# Mutating a minibinder against a Holdemanella DUF3990 protein

The target was a DUF3990 domain-containing protein from Holdemanella.

Target sequence: MILYHGTTLSRGEGIIKDHCIKHDISRVYTNTGKLDCDTTNGYVYLTPNIETAYFYGNINSLRSETNDDLKYVYIFKVEINEDKLLPDYDELKIKKIKSKDVTWKESLAICKTVRVDEDVNVNKAEYLMLPNTMNHKETEDNLNLVRKLSKSEVQSLDANVVLKEILSKWSWQKL

Starting binder sequence: SFGERLERVVDRVEEERPSPSEAKARLDRLLDEALRRGELSRRQHEAVRFLLHFAVNLGRSPHRVAYAFLN

Modelled complex:
């Protein structure tokens, strides 16, 4: 199954160096304890939706202390054996779904995300390095669209229009 | 502080379970006030407002975006 992993610039550089997405590194959200939005350690989170991967890359970069992480996000396109897919219980918990019998297929239908509990090899993967939403130099036209969204009562303007504009300027790269 | 006010809004959203659009509206008001108080840069305000809008379009929880700023 083809899935996407979105992450920060610095973590993506590590993935390229390591030739894998490590499952056992600390997640950006792991230390709050107070809110039902902590990310569980020990998993690699994946999605069939590139826009969801881009979203997670951007929100994870907001917590980075490195200014470089606010310039770009990485999206890795990987093939995963479906037998390894697990439900995203972090997102299910946020949606207040308490059942322990959710399948990975139901997790995708409800949350558009799944996870695995092992390292993901990226030797045959493709990746994108896309401008972060904070990167004004590389996204000036997209920033003007963001300003329009932030000032306007136009709630129907699809944020996917912004992502489509960004993707039109960038090409998938092979490791 | 801004962080304390943001945490209180997030807590109310988790407790009250408003619609994603209403959750976004509450967070937008807080962010607009923080910009006026000089607690956010214009660039931070624009980027976070966009990510809240993006979250709603993706069926994601907008308060998770706001929580990224607390840490």

All structures and outcomes here were computed from predicted interfaces, not measured.

## 1. Binder position 50

The first variant changed phenylalanine 50 to serine in helix 3, where the ring lay against target Thr133, Val146, Leu149 and Val162. It scored below its parent, the starting design, and could not be placed reliably on the target. A small polar side chain probably left this largely nonpolar patch uncovered.

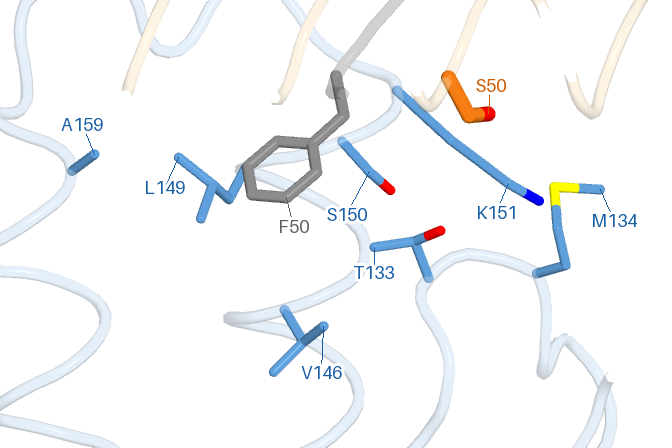
Phenylalanine 50 to serine near target Thr133, Val146 and Leu149, with the old side chain gray, the new one orange and target residues blue. Each close-up shows one of several predicted models, with close polar atoms joined by dashes; a bond that most other predictions lack is treated as absent in the text.

## 2. Binder positions 54 and 68

Phenylalanine 54 to serine in helix 3 was paired with alanine 68 to glutamate in helix 4. The phenylalanine had touched target Glu51, Tyr54, Phe55 and Ala159, and the alanine target Tyr29, Leu62 and Arg63.

The variant scored far below the parent and gave no dependable binding geometry. Lost hydrophobic contact, a bulky charge in a tight space, or both could have been responsible.

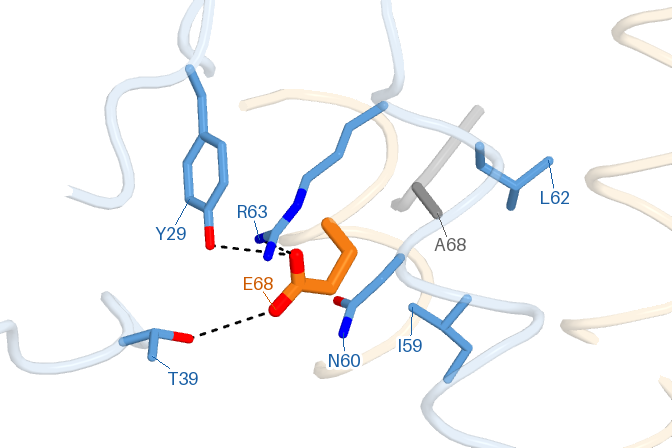
Alanine 68 to glutamate near target Tyr29, Leu62 and Arg63.

## 3. Binder positions 54 and 60

Phenylalanine 54 to lysine, beside target Tyr54 and Phe55, came with arginine 60 to methionine in the loop after helix 3. The arginine had contacted target Phe55 and Tyr56, salt-bridged to Glu91 and hydrogen-bonded to the Cys111 backbone.

This pair greatly underperformed in silico, and its placement was uncertain. Burying a charge against aromatic rings may have been costly, but this variant could not separate the mutations.

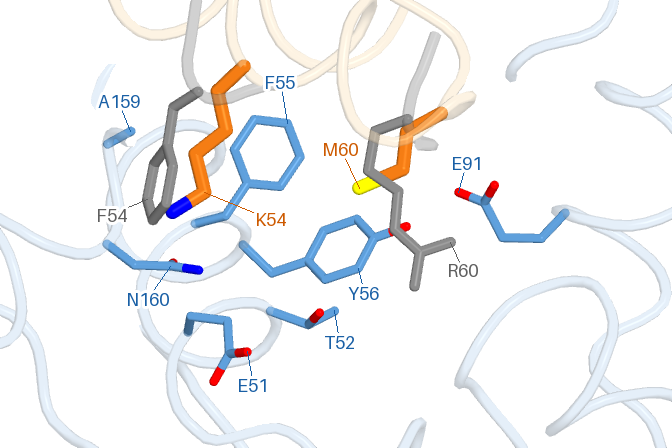
Phenylalanine 54 to lysine and arginine 60 to methionine, overlaid on the parent's pose near target Phe55, Tyr56 and Glu91.

## 4. Binder position 54

Phenylalanine 54 to leucine replaced the ring that met target Glu51, Tyr54, Phe55 and Ala159. The variant outperformed the parent in silico and took its place.

Leucine retained only the contact with target Phe55, while binder Asp11 and Glu14 gained salt bridges to target Lys34 and Lys96, respectively. Unlike serine or lysine, leucine kept the site hydrophobic, and it may have fitted more easily than phenylalanine.

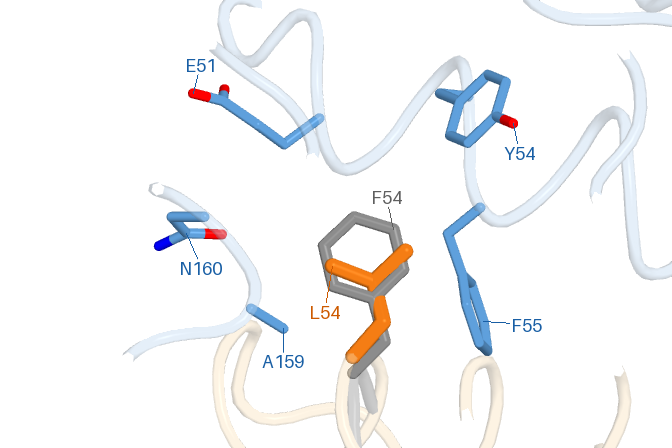
Phenylalanine 54 to leucine beside target Glu51, Tyr54 and Phe55.

## 5. Binder position 67

In helix 4, tyrosine 67 to glutamine altered a residue that hydrogen-bonded to target Thr32 and rested on Leu35. The result scored below the parent.

Glutamine touched target Cys37 and hydrogen-bonded to Asp38, but binder Glu7 lost its salt bridge to target Lys34. The new contacts apparently did not repay the losses along this target loop.

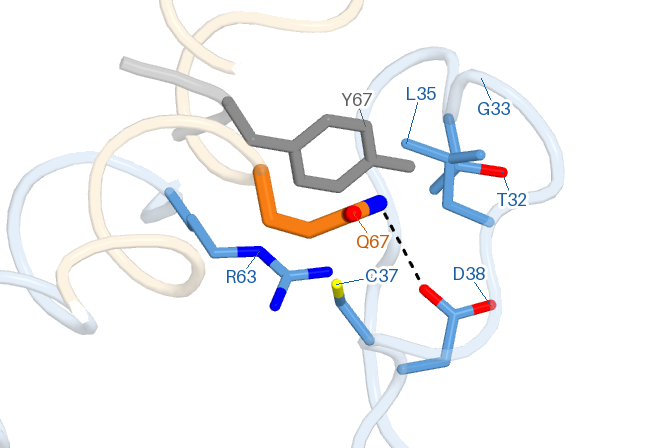
Tyrosine 67 to glutamine among target Thr32, Leu35, Cys37 and Asp38.

## 6. Binder position 68

Alanine 68 to isoleucine enlarged a side chain facing target Leu62 and Arg63. In silico, the variant underperformed.

Isoleucine contacted only target Leu62, and the salt bridges from binder Asp11 and Glu14 disappeared. Its branched bulk may have nudged the binder aside, consistent with the earlier glutamate variant.

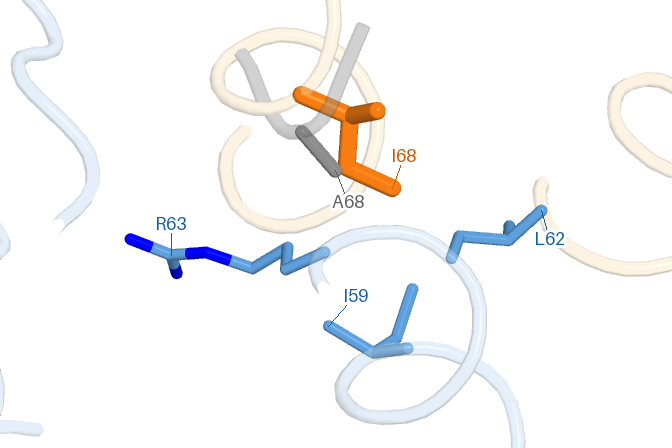
Alanine 68 to isoleucine beside target Ile59, Leu62 and Arg63.

## 7. Binder position 60

Arginine 60 to methionine was now made alone. In this parent, arginine touched target Phe55, paired with Glu91 and hydrogen-bonded to the Cys111 backbone. The variant scored above the parent, so binder Met60 was carried forward with Leu54.

Methionine gave up both polar bonds and settled against target Thr52, Phe55 and Tyr56, while binder Phe50 gained contact with target Tyr54. A flexible nonpolar chain probably suited this aromatic surface, avoiding the cost of stripping water from a charge. In hindsight, lysine was the likelier problem in variant 3.

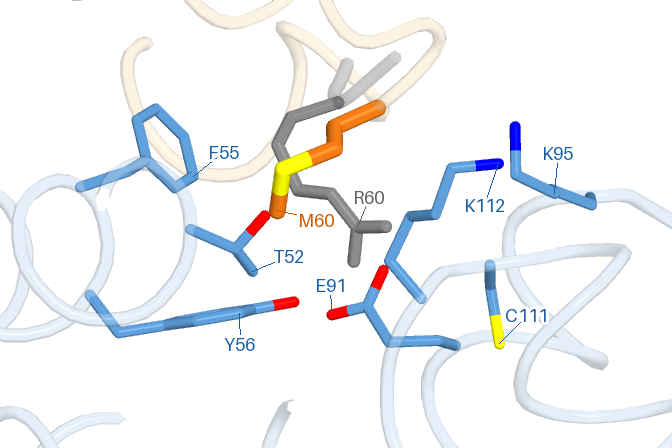
Arginine 60 to methionine near target Thr52, Phe55, Tyr56 and Glu91.

## 8. Binder position 51

Leucine 51 to glycine removed a helix 3 side chain lying across target Phe55, Asn58 and Ile59. This variant fell far below the parent in silico.

Glycine only grazed target Phe55, and the binder shifted. The mutation likely left a gap in the interface, and glycine's flexibility may also have destabilized the helix.

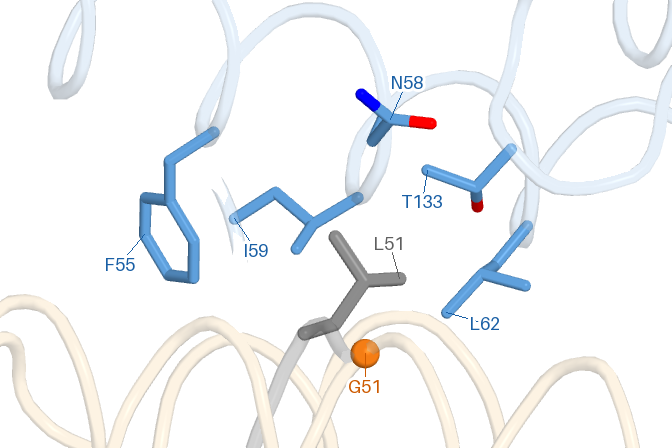
Leucine 51 to glycine opposite target Phe55, Asn58 and Ile59.

## 9. Binder position 64

Next came arginine 64 to lysine in helix 4. The arginine side chain had touched target Ile59 and Ile94, salt-bridged to Glu91 and hydrogen-bonded to the Cys37 backbone. The variant scored about level with the parent and was not kept.

Lysine preserved the salt bridge and both isoleucine contacts, hydrogen-bonding to target Thr39 instead. Either long, positive side chain seemed to serve.

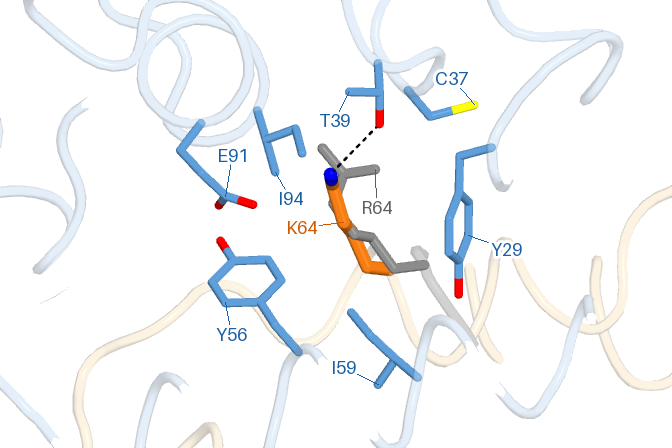
Arginine 64 to lysine near target Thr39, Ile59, Glu91 and Ile94.

## 10. Binder positions 42 and 44

Arginine 42 to glutamate and glutamine 44 to serine were combined early in helix 3. The arginine had no consistent partner, whereas the glutamine touched target Met134. Together they scored below the parent.

Neither new residue held a target contact. Losing the touch on target Met134 may have mattered, but so may the charge reversal.

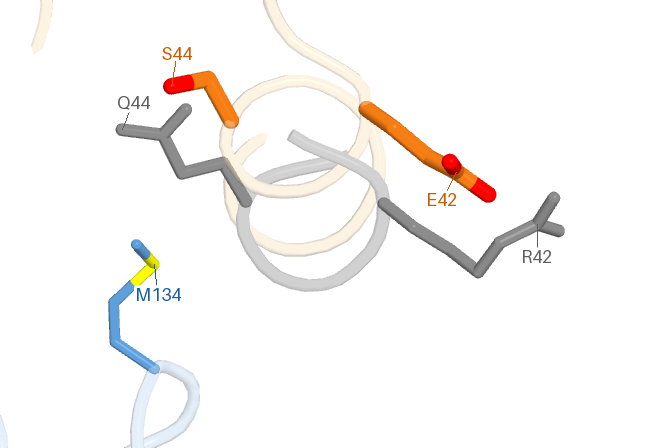
Arginine 42 to glutamate and glutamine 44 to serine, shown with target Met134.

## 11. Binder positions 46 and 58

Glutamate 46 to aspartate accompanied leucine 58 to isoleucine, both in helix 3. The glutamate had salt-bridged to target Arg147 while lying near the like-charged Glu140, and the leucine had touched target Glu51. The variant outperformed in silico and became the parent.

Aspartate made no persistent contact, while isoleucine reached target Thr52 as well as Glu51. Reduced repulsion, extra packing or both could have helped.

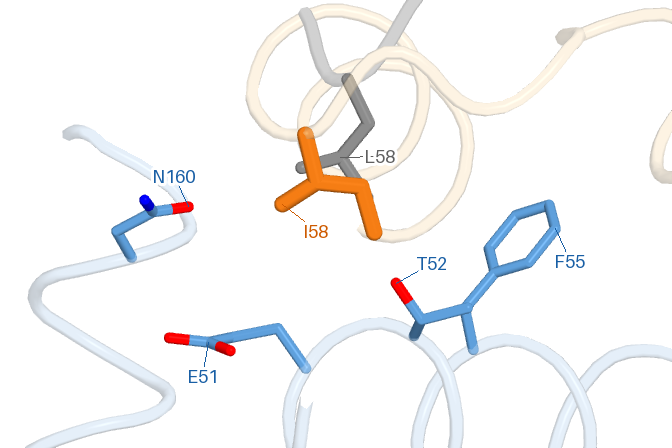
Leucine 58 to isoleucine beside target Glu51 and Thr52.

## 12. Binder positions 57 and 67

This variant joined asparagine 57 to aspartate, in helix 3, with tyrosine 67 to aspartate. The asparagine had hydrogen-bonded to target Asp158, and the tyrosine by now lay against target Tyr29 and Cys37. It roughly matched the parent in silico, and neither mutation was retained.

Binder Asp57 hydrogen-bonded to the target Ala159 backbone, and binder Asp67 salt-bridged to target Arg63. That bridge, which glutamine could not form, may have offset the missing ring.

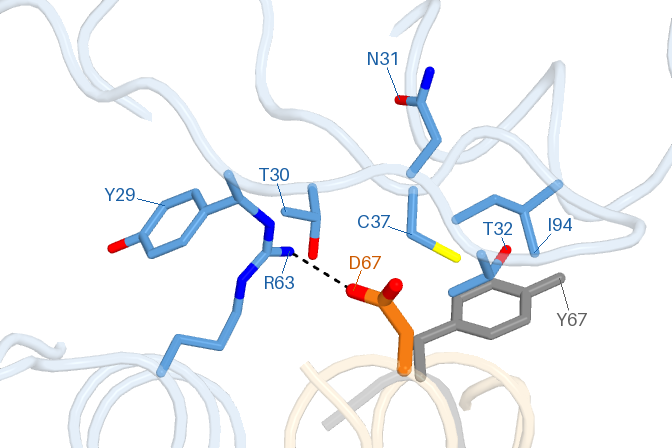
Tyrosine 67 to aspartate near target Tyr29, Cys37 and Arg63.

## 13. Binder position 46

Aspartate 46 to glutamate restored the original residue where aspartate had no regular target partner. The reversion scored below the parent.

The salt bridge to target Arg147 returned, but so did the proximity to target Glu140, and repulsion plausibly outweighed attraction. Because binder Ile58 stayed in place, this showed that aspartate contributed in its own right.

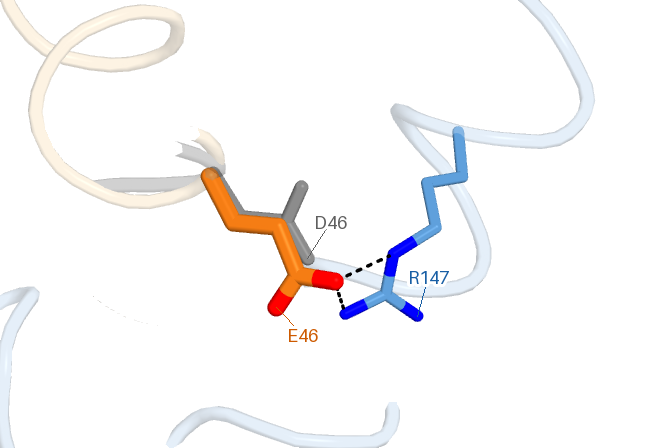
Aspartate 46 to glutamate near target Arg147.

## 14. Binder positions 44 and 64

Glutamine 44 to serine reappeared, now with arginine 64 to glutamine. The old glutamine only brushed target Met134, while the arginine contacted target Phe55, Ile59 and Ile94 and paired with Glu91. The combination underperformed in silico.

Serine still skimmed target Met134, and binder Gln64 offered target Glu91 a hydrogen bond instead of a salt bridge. Lost charge pairing was a plausible cause, although the serine, shared with variant 10, could not be cleared.

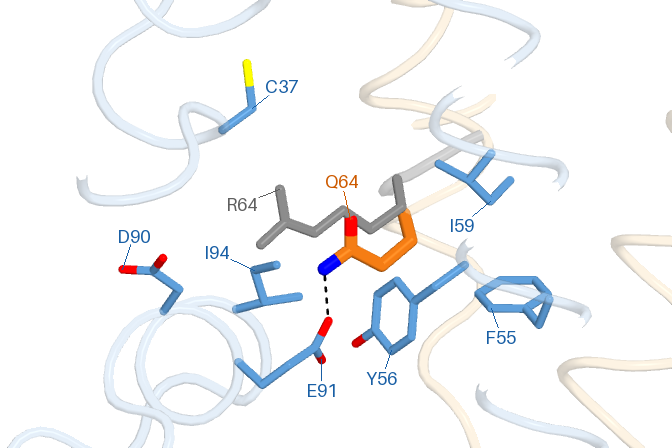
Arginine 64 to glutamine near target Phe55, Tyr56, Glu91 and Ile94.

## 15. Binder position 71

Asparagine 71 to glutamate changed the C-terminal residue, which lightly touched target Asn31 and Thr32. The variant scored much like the parent and was set aside. Glutamate made only glancing contact with target Asn31, suggesting a peripheral position.

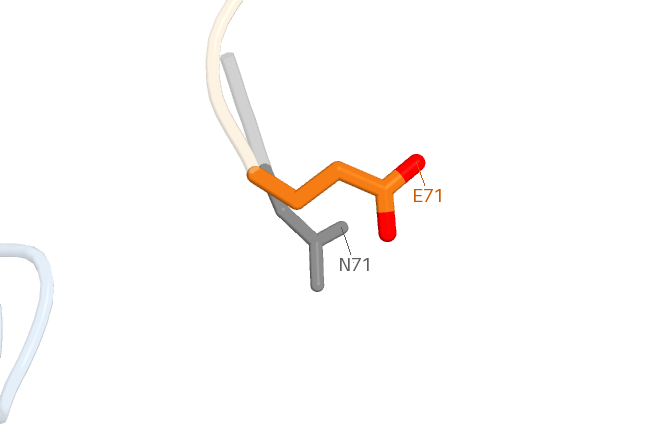
Asparagine 71 to glutamate, with no target residue near enough to draw.

## 16. Binder position 60

Methionine 60 to lysine put a charge where methionine met target Thr52, Phe55, Tyr56 and Lys112. It scored below the parent.

Lysine salt-bridged to target Glu91 and hydrogen-bonded to Tyr56 and the Cys111 backbone, but binder Arg64 lost contacts with target Cys37, Phe55 and Ile59. As with the original arginine, polar bonds apparently did not compensate for a charge against this aromatic surface.

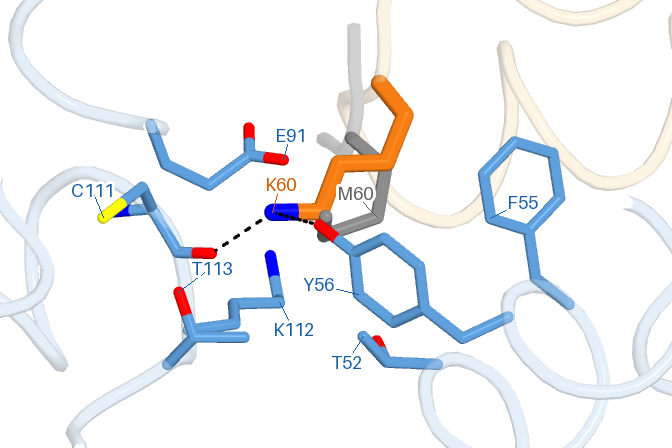
Methionine 60 to lysine near target Phe55, Tyr56, Glu91 and Cys111.

## What the predictions favored

The best design was variant 11, which scored far above the start and had a confidently predicted interface. It carried glutamate 46 to aspartate, phenylalanine 54 to leucine, leucine 58 to isoleucine and arginine 60 to methionine.

Final binder sequence: SFGERLERVVDRVEEERPSPSEAKARLDRLLDEALRRGELSRRQHDAVRFLLHLAVNIGMSPHRVAYAFLN

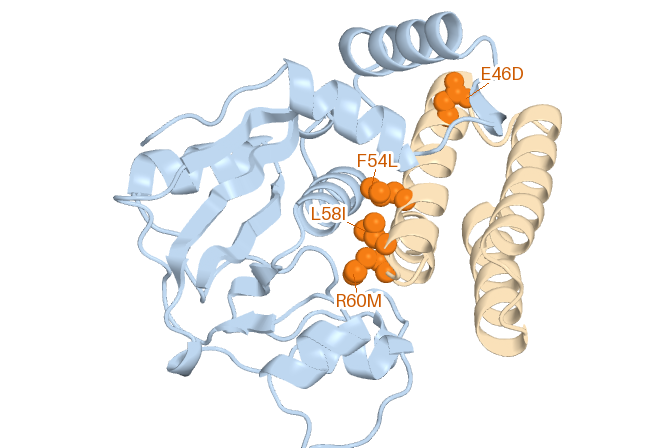
The final complex, with the target pale blue, the binder pale orange and the mutated side chains as orange spheres.

The predictions favored a hydrophobic cluster around target Phe55, formed by binder Leu51, Leu54, Ala55, Met60 and Val65 and flanked by Phe50 and Ile58. Binder positions 55 and 65 were never varied, and the separate value of Ile58 remained unknown. A long, positive side chain appeared to suit binder position 64, opposite target Glu91. Elsewhere on the binder, aspartate was preferred to glutamate at 46, alanine to isoleucine at 68, and tyrosine to glutamine at 67, where aspartate was tolerated in a double mutant.

The predictions argued against stripping the large nonpolar side chains from binder positions 50 and 51, against positive charge at 60, and probably against polar residues at 54. At both 46 and 60, the favored residue gave up a salt bridge, so a charge pair had to be judged together with its surroundings.